The target is a bacterial leucine-rich repeat domain-containing protein, or possibly one domain of it.

Target sequence: MPNIDELIRDRLSKDGQVLNLKAQFLREVGAIELVQKESLKEVRALDLSQNGIGDEGVKALAQSTVLVNLRNLNLASNSITDIGAKYLATSKHLTKLRSLQLVVNDISEQGEKMLRNSTDLLSLTSLKFRV

Starting minibinder sequence: NDEPDELLNEPELLAQLERFKAAFREIQEKEPKSIAAYAKLLKRIFRFGDKQKLSPEIEKQFKALYQQAMQAESDQVKAAGIDWSGEFWREYYQ

Structure prediction before any mutation:
Amino acid sequence: MPNIDELIRDRLSKDGQVLNLKAQFLREVGAIELVQKESLKEVRALDLSQNGIGDEGVKALAQSTVLVNLRNLNLASNSITDIGAKYLATSKHLTKLRSLQLVVNDISEQGEKMLRNSTDLLSLTSLKFRV
Amino acid sequence: NDEPDELLNEPELLAQLERFKAAFREIQEKEPKSIAAYAKLLKRIFRFGDKQKLSPEIEKQFKALYQQAMQAESDQVKAAGIDWSGEFWREYYQ
């Protein structure tokens, strides 16, 4: 498992608002650990593309009480299914999320509809599923 | 078998790694531009790794394969003109 504290130290912007973790081999377990780190509470832009985090990693992200300031989230190519889409669509904590990138995942039209019609993601203005 | 019910020993883990490497080579030979094929292989590798306990040495070898497959996927996404990071970063870099 990657050293999450080292990744944050090396990749978090000085103001604490931007974190690029593209292709860092996080997997499910890395994502679960990451989203509990209090140092991420000011993060507005988080790139988690190509990390294999899956639906359970997405669940942990959607339920995180740390990532409450998140505005831009890149989850491209993370093997997310409609199960993960539902976790995102029903998150009570991602209330500031404006942009969600989900290309190259396993989300069907049903999962896309859940996200587009979410009554919890009220700030969302950009949602991408195309491959 | 990409989804064994029990934890594998190191020779068995290395044997599975070689099967994933062979699968990657087959994509490169037969359908090198297929984003879906690379994504499907990555899914298999991540699901296998999530179910197994990988020593640091074996994890390093799996990570090397992941990086190759992820790079190939990213190259083909870029070649297809799909901007999967453009809208995400424009707000912060423009």

All structures and binding outcomes described here are computational predictions rather than laboratory measurements.

The first variant, K43I, has a predicted interface that is likely worse than that of the starting design, which remains the running best. Lys43, in the binder's second helix, rests against the target's Ser79 and forms a salt bridge with its Asp106. Isoleucine keeps the serine contact but has no charge to offer the aspartate, which plausibly accounts for the loss.

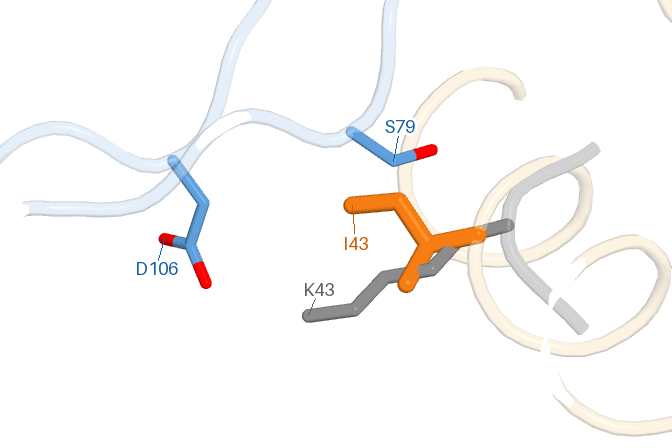
The K43I swap, with the old side chain in gray, the new one in orange and target residues Ser79 and Asp106 in blue. In every panel, a dashed line is a polar contact in that particular model; only those that persist from model to model count as bonds in the text.

A39F is predicted to leave the design about as good a binder as before. Ala39, also in the second helix, only grazes the target's Val104, whereas phenylalanine spreads across target residues Ser77, Ser79, Val104, Asn105 and Asp106. Other contacts shift in both directions, including the loss of that between binder Ile35 and Val104. Covering more of this surface brings no apparent net gain, and the swap is not kept.

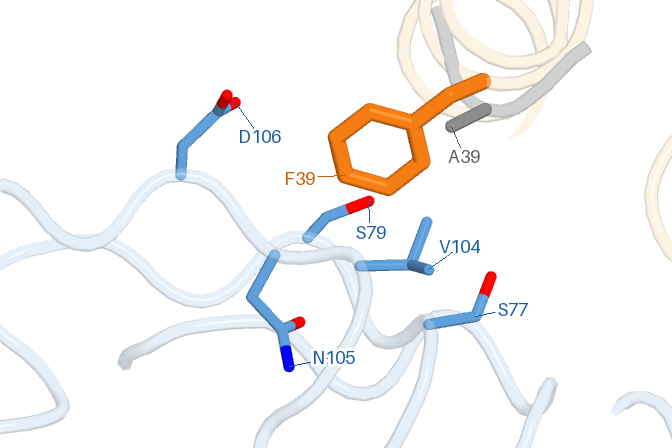
The A39F swap beside target residues Ser77, Ser79, Val104, Asn105 and Asp106.

Given E91L, the variant is expected to roughly equal the running best in binding the target. Glu91, in the binder's fourth helix, hydrogen-bonds to the target's Asn72, while leucine merely brushes that residue and the target's Ser99 and Ser126. The bond seems to contribute little, perhaps because water can satisfy the same groups. Glutamate stays.

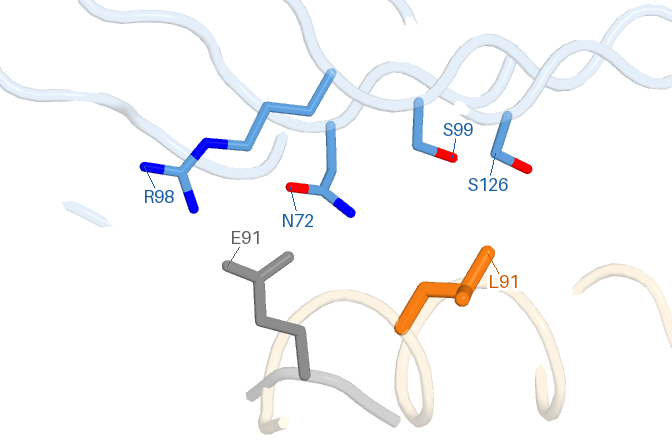
The E91L swap near target residues Asn72, Arg98, Ser99 and Ser126.

The W84R variant probably binds less strongly, according to the prediction. Trp84, in the binder's fourth helix, lies against target residues Gln50, Ala76, Ser77, Val103 and Val104. Arginine reaches the same residues and adds a hydrogen bond to Ser77, but among several shifts elsewhere, binder Met70 and Glu73 lose their hydrogen bonds to Gln50. A flexible, charged side chain may cover this partly nonpolar patch less well than a broad indole ring.

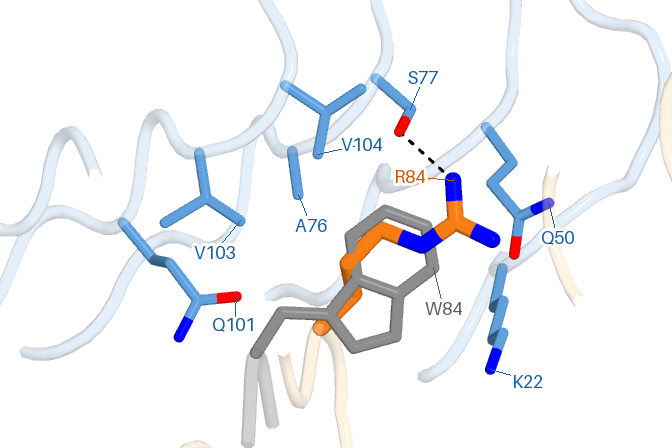
The W84R swap among target residues including Gln50, Ala76, Ser77, Val103 and Val104.

The predicted effect of F88N is that binding gets much weaker. Phe88, one turn further along the same binder helix, sits on the target's strands at Ala45, Leu46, Asp47, Asn72, Leu73 and Asn74. With asparagine, the binder cannot be placed reliably on the target, so there are no new contacts from which to read a cause.

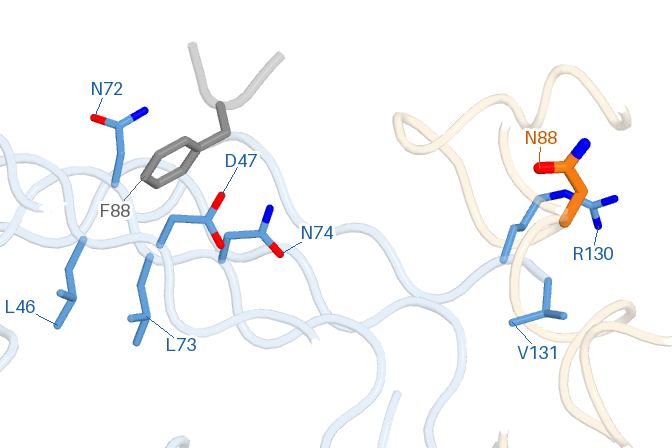
The F88N variant laid onto the earlier design's pose, near target residues including Leu46, Asp47, Asn72, Leu73 and Asn74.

For E59L, the modelled interface is likely far worse than that of the running best. Glu59, in the binder's third helix, forms a salt bridge with the target's Arg27, hydrogen-bonds to the backbone of its Met1 and touches its Phe25. The leucine variant has no dependable bound arrangement. Since leucine can make neither polar interaction, a reasonable inference is that the carboxylate helps anchor this end of the interface.

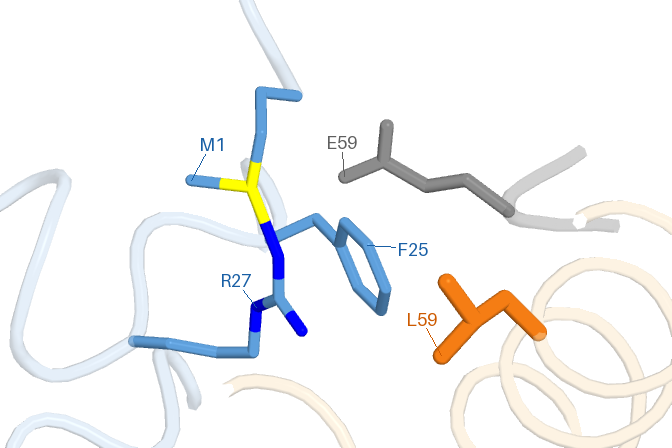
The E59L swap with target residues Met1, Phe25 and Arg27.

S85R is computed to leave the design a weaker binder. Ser85, in the binder's fourth helix, makes only glancing contact with the target's Asn74, and arginine makes equally faint contact with the target's Lys22. Binder Phe88 also loses touch with target Leu73. Bringing a positive charge near a lysine may be unfavorable, although such sparse contacts do not settle the cause.

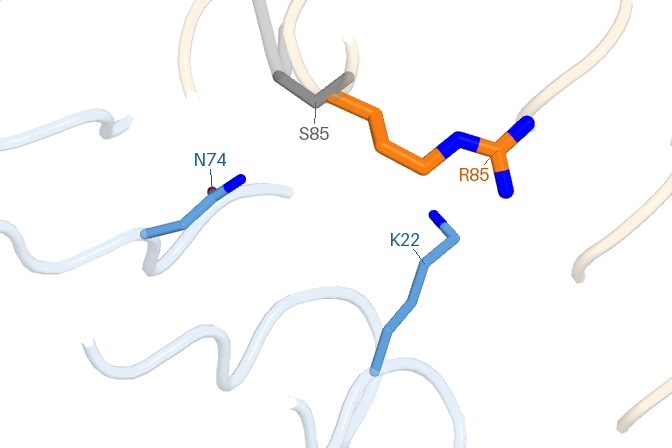
The S85R swap near target residues Lys22 and Asn74.

With I35T, the variant is expected to bind about as well as the running best. Ile35, in the binder's second helix, leans on the target's Val104, while the smaller, more polar threonine finds no lasting partner. Elsewhere some contacts lapse and others appear, such as that of binder Phe62 with target Phe25. The isoleucine contact looks dispensable, but the swap offers no advantage and is set aside.

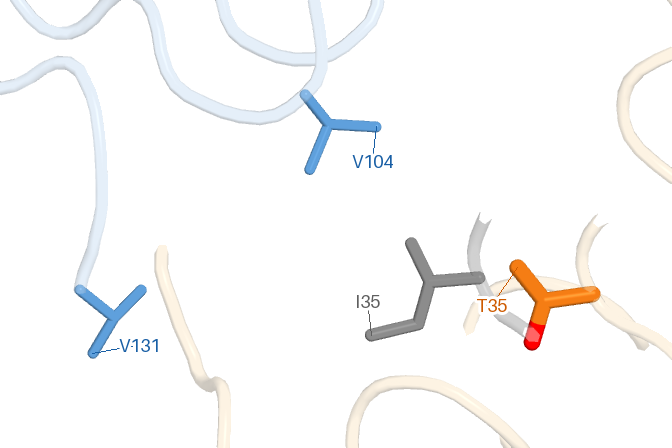
The I35T swap with target residues Val104 and Val131.

The F88A variant is predicted to bind less strongly. Of the strand surface covered by the binder's Phe88, alanine reaches only the target's Asn72. The salt bridge between binder Glu87 and target Lys128 also disappears, although the backbone of binder Asp83 gains a hydrogen bond to target Gln101. The cost may come from leaving the surface under the ring without a replacement partner.

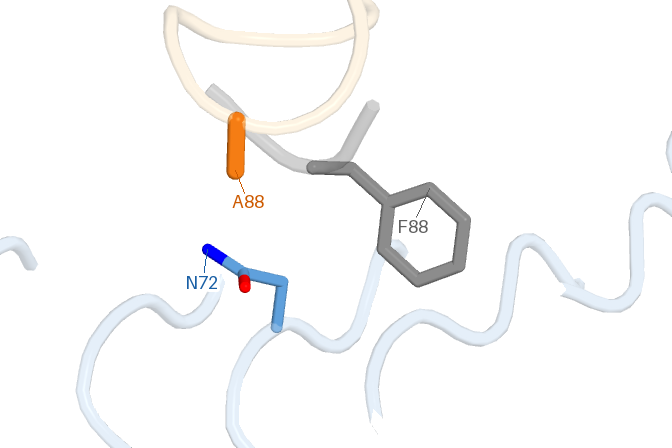
The F88A swap beside target Asn72, with the old binder laid onto the new pose.

The expected effect of D50I is much weaker binding. Asp50, in the binder's second helix, lies close to the target's Glu28, so the swap removes a potential repulsion between negative charges. Yet the isoleucine variant yields no trustworthy placement on the target. A branched, nonpolar side chain may be poorly suited to this charged neighborhood, though there are no new contacts to confirm it.

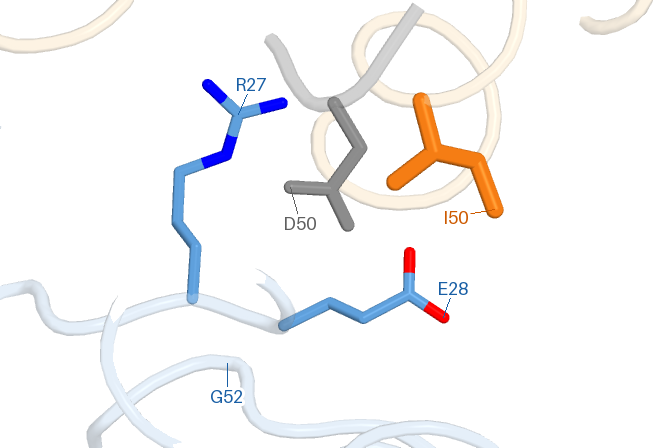
The D50I swap near target residues Arg27, Glu28 and Gly52.

The computed interface for F88G is likely about equal to that of the running best. Glycine gives up the ring's packing and makes a backbone hydrogen bond to the target's Asn72, while the neighboring binder residue Trp89 takes over contact with target Ala45 and Leu46. This compensation, absent with alanine, may explain why glycine is tolerated even though the Glu87 salt bridge to target Lys128 is again lost. The ring is thus not strictly required, but the binder keeps it.

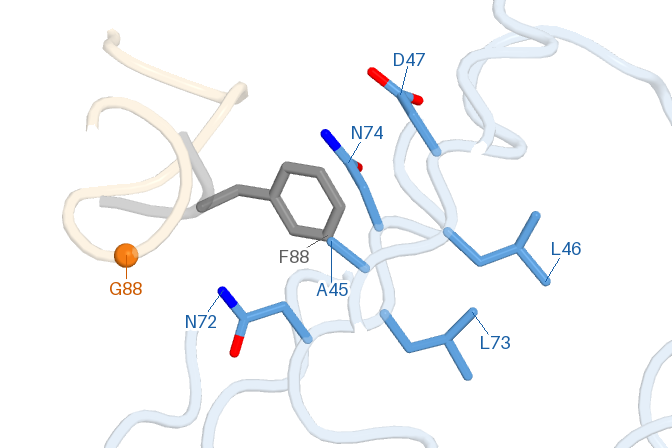
The F88G swap over target residues Ala45, Leu46, Asp47, Asn72, Leu73 and Asn74.

W89A leaves a binder predicted to be about equally good. Trp89, in the binder's fourth helix, contacts the target's strand residues Val18 and Asn20, whereas alanine scarcely reaches Val18. That so large a side chain can go without evident cost suggests it carries little of the interface while Phe88 is present. The starting design is still the running best.

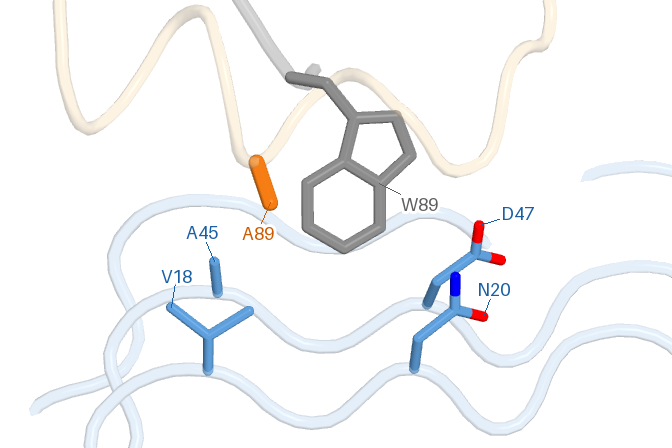
The W89A swap with target residues Val18, Asn20, Ala45 and Asp47.

Given M70N, the variant is expected to surpass the running best in binding the target. Met70, in the binder's third helix, touches the target's Ala23 and Gln50 and makes a backbone hydrogen bond to the latter. Asparagine lets go of Ala23 but keeps the Gln50 interactions and adds a side-chain hydrogen bond there. Further away, binder Trp89 and Glu91 gain hydrogen bonds to target Asp47 and Ser126, respectively. The new bonds or the shorter side chain could be responsible, and M70N is carried forward.

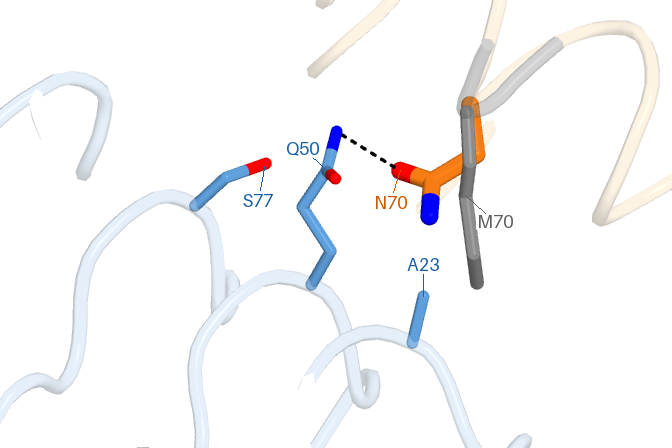
The M70N swap beside target residues Ala23, Gln50 and Ser77.

The K43E variant, built on this new running best, is predicted to bind far less strongly. Here binder Lys43 touches the target's Ser79 without a salt bridge to its Asp106. Glutamate loses the serine contact and puts a negative charge beside that aspartate, and binder Tyr66 loses a hydrogen bond to the backbone of target Gln50. Together with K43I, this suggests an electrostatic preference: removing the positive charge is costly, and reversing it more so.

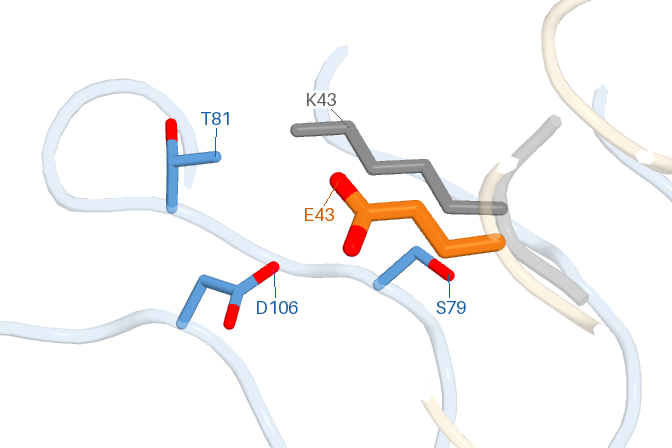
The K43E swap near target residues Ser79, Thr81 and Asp106.

The modelled effect of D50N is that binding gets neither clearly stronger nor clearly weaker. In the running best, binder Asp50 rests against the target's Arg27 and Glu28 and hydrogen-bonds to the Glu28 backbone. Asparagine preserves these contacts while removing the like charge. Set beside D50I, this implies that a small, hydrogen-bonding side chain matters more here than charge does. Aspartate is retained.

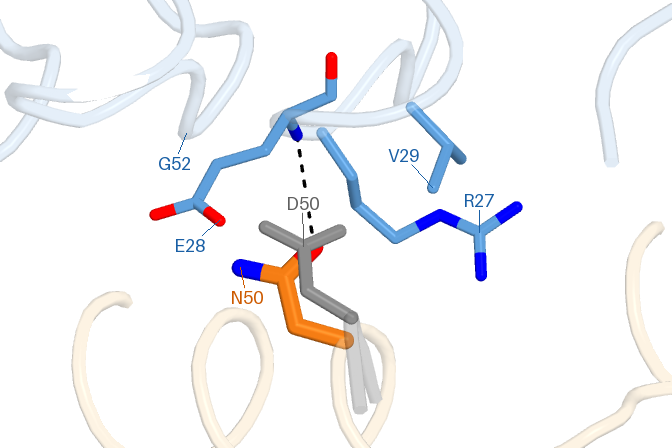
The D50N swap with target residues Arg27, Glu28, Val29 and Gly52.

For W84F, the predicted interface is likely worse than that of the running best. Phenylalanine keeps the binder's contacts with target Gln50, Ala76, Val103 and Val104 but loses those with Ser77 and Gln101. It gains contact with the target's Lys22 and a backbone hydrogen bond to its Asn74, apparently without making up the difference. As arginine also falls short, the site seems to prefer the size and shape of tryptophan.

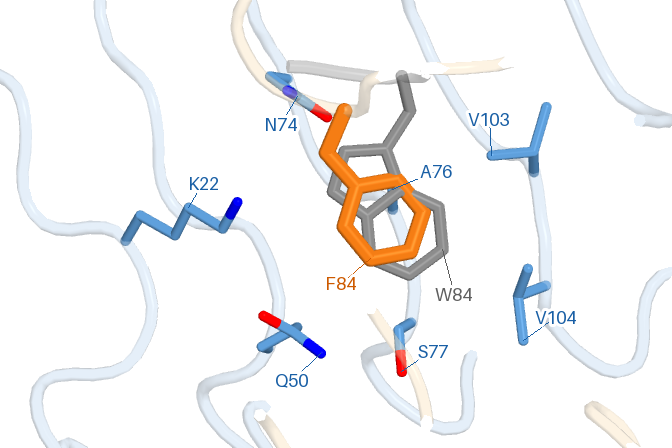
The W84F swap among target residues Lys22, Gln50, Asn74, Ala76, Ser77, Val103 and Val104.

N70A is predicted to leave the design a much stronger binder. Alanine drops the side-chain hydrogen bond to the target's Gln50 while keeping the packing and the backbone bond. Contacts also rearrange around target Phe25, which gains binder Ile45 and Phe62 as partners and loses binder Phe46. The progression from methionine through asparagine to alanine suggests that small size is what counts at position 70, perhaps helped by alanine's preference for helices. This variant becomes the running best.

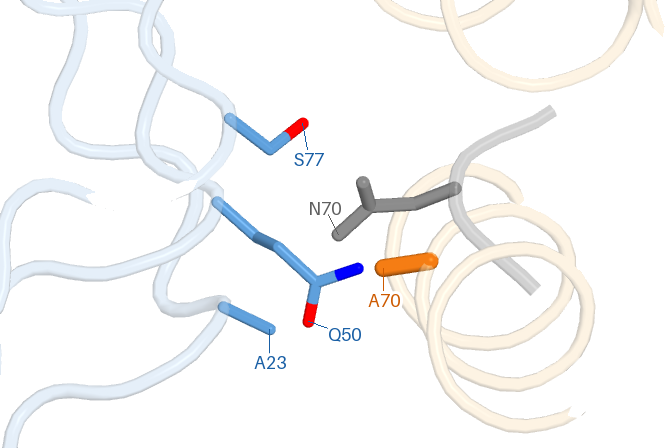
The N70A swap beside target residues Ala23, Gln50 and Ser77.

With F46S, the variant is expected to bind better than the running best. Phe46, in the binder's second helix, now contacts the target's Arg27, Gly52 and Ser79, of which serine keeps only Gly52. In exchange, binder Asp50 and Tyr66 gain hydrogen bonds to the target backbone at Val29 and Asn51, respectively, and binder Lys43 returns to Ser79. Removing the bulky ring may let its neighbors settle more closely against the target. The swap is carried forward.

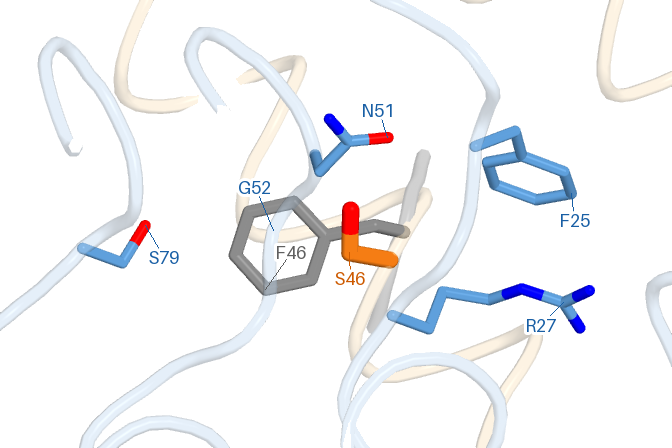
The F46S swap with target residues Phe25, Arg27, Asn51, Gly52 and Ser79.

The K63R variant, as modelled, probably binds about as strongly as the running best. Lys63, in the binder's third helix, lies along the target's Gln24 and Phe25 and hydrogen-bonds to Gln24. Arginine keeps the packing and the positive charge without that bond. Either long side chain appears to serve, and lysine stays.

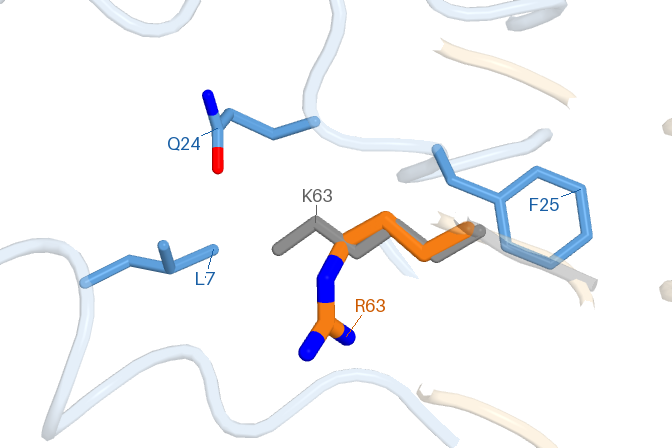
The K63R swap near target residues Leu7, Gln24 and Phe25.

The best design overall is F46S+M70A relative to the start. It is predicted to bind far better than the starting design, and its interface is modelled with confidence.

Final sequence: NDEPDELLNEPELLAQLERFKAAFREIQEKEPKSIAAYAKLLKRISRFGDKQKLSPEIEKQFKALYQQAAQAESDQVKAAGIDWSGEFWREYYQ

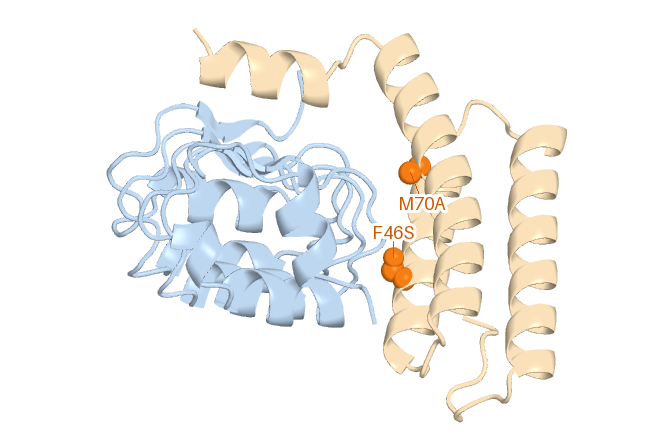
The whole final complex, with the target in pale blue, the binder in pale orange and the side chains changed by F46S+M70A as orange spheres.

For this target, the predictions favor a binder that combines aromatic packing with well-placed polar groups. Tryptophan is preferred at binder position 84, over the target's Ala76, Val103 and Val104. Phenylalanine suits position 88 on the target's strands, where glycine is tolerated but alanine and especially asparagine are not. Position 59 favors glutamate, facing the target's Arg27 and Met1 backbone, and position 43 favors a positive charge near the target's Asp106. Position 50 calls for a small polar residue, aspartate or asparagine, that can bond to the target backbone at Glu28.

The predictions also favor small side chains where the binder meets the target loop from Gln50 to Gly52: alanine at position 70 and serine at position 46, with binder Tyr66 hydrogen-bonding along that loop's backbone. Binder positions 35, 39, 63, 89 and 91 each tolerate the one swap tried, without gain. The changes to avoid are nonpolar replacements at 43, 50 and 59, a negative charge at 43, arginine at 84 or 85, a smaller ring at 84, and bulk at 46 or 70.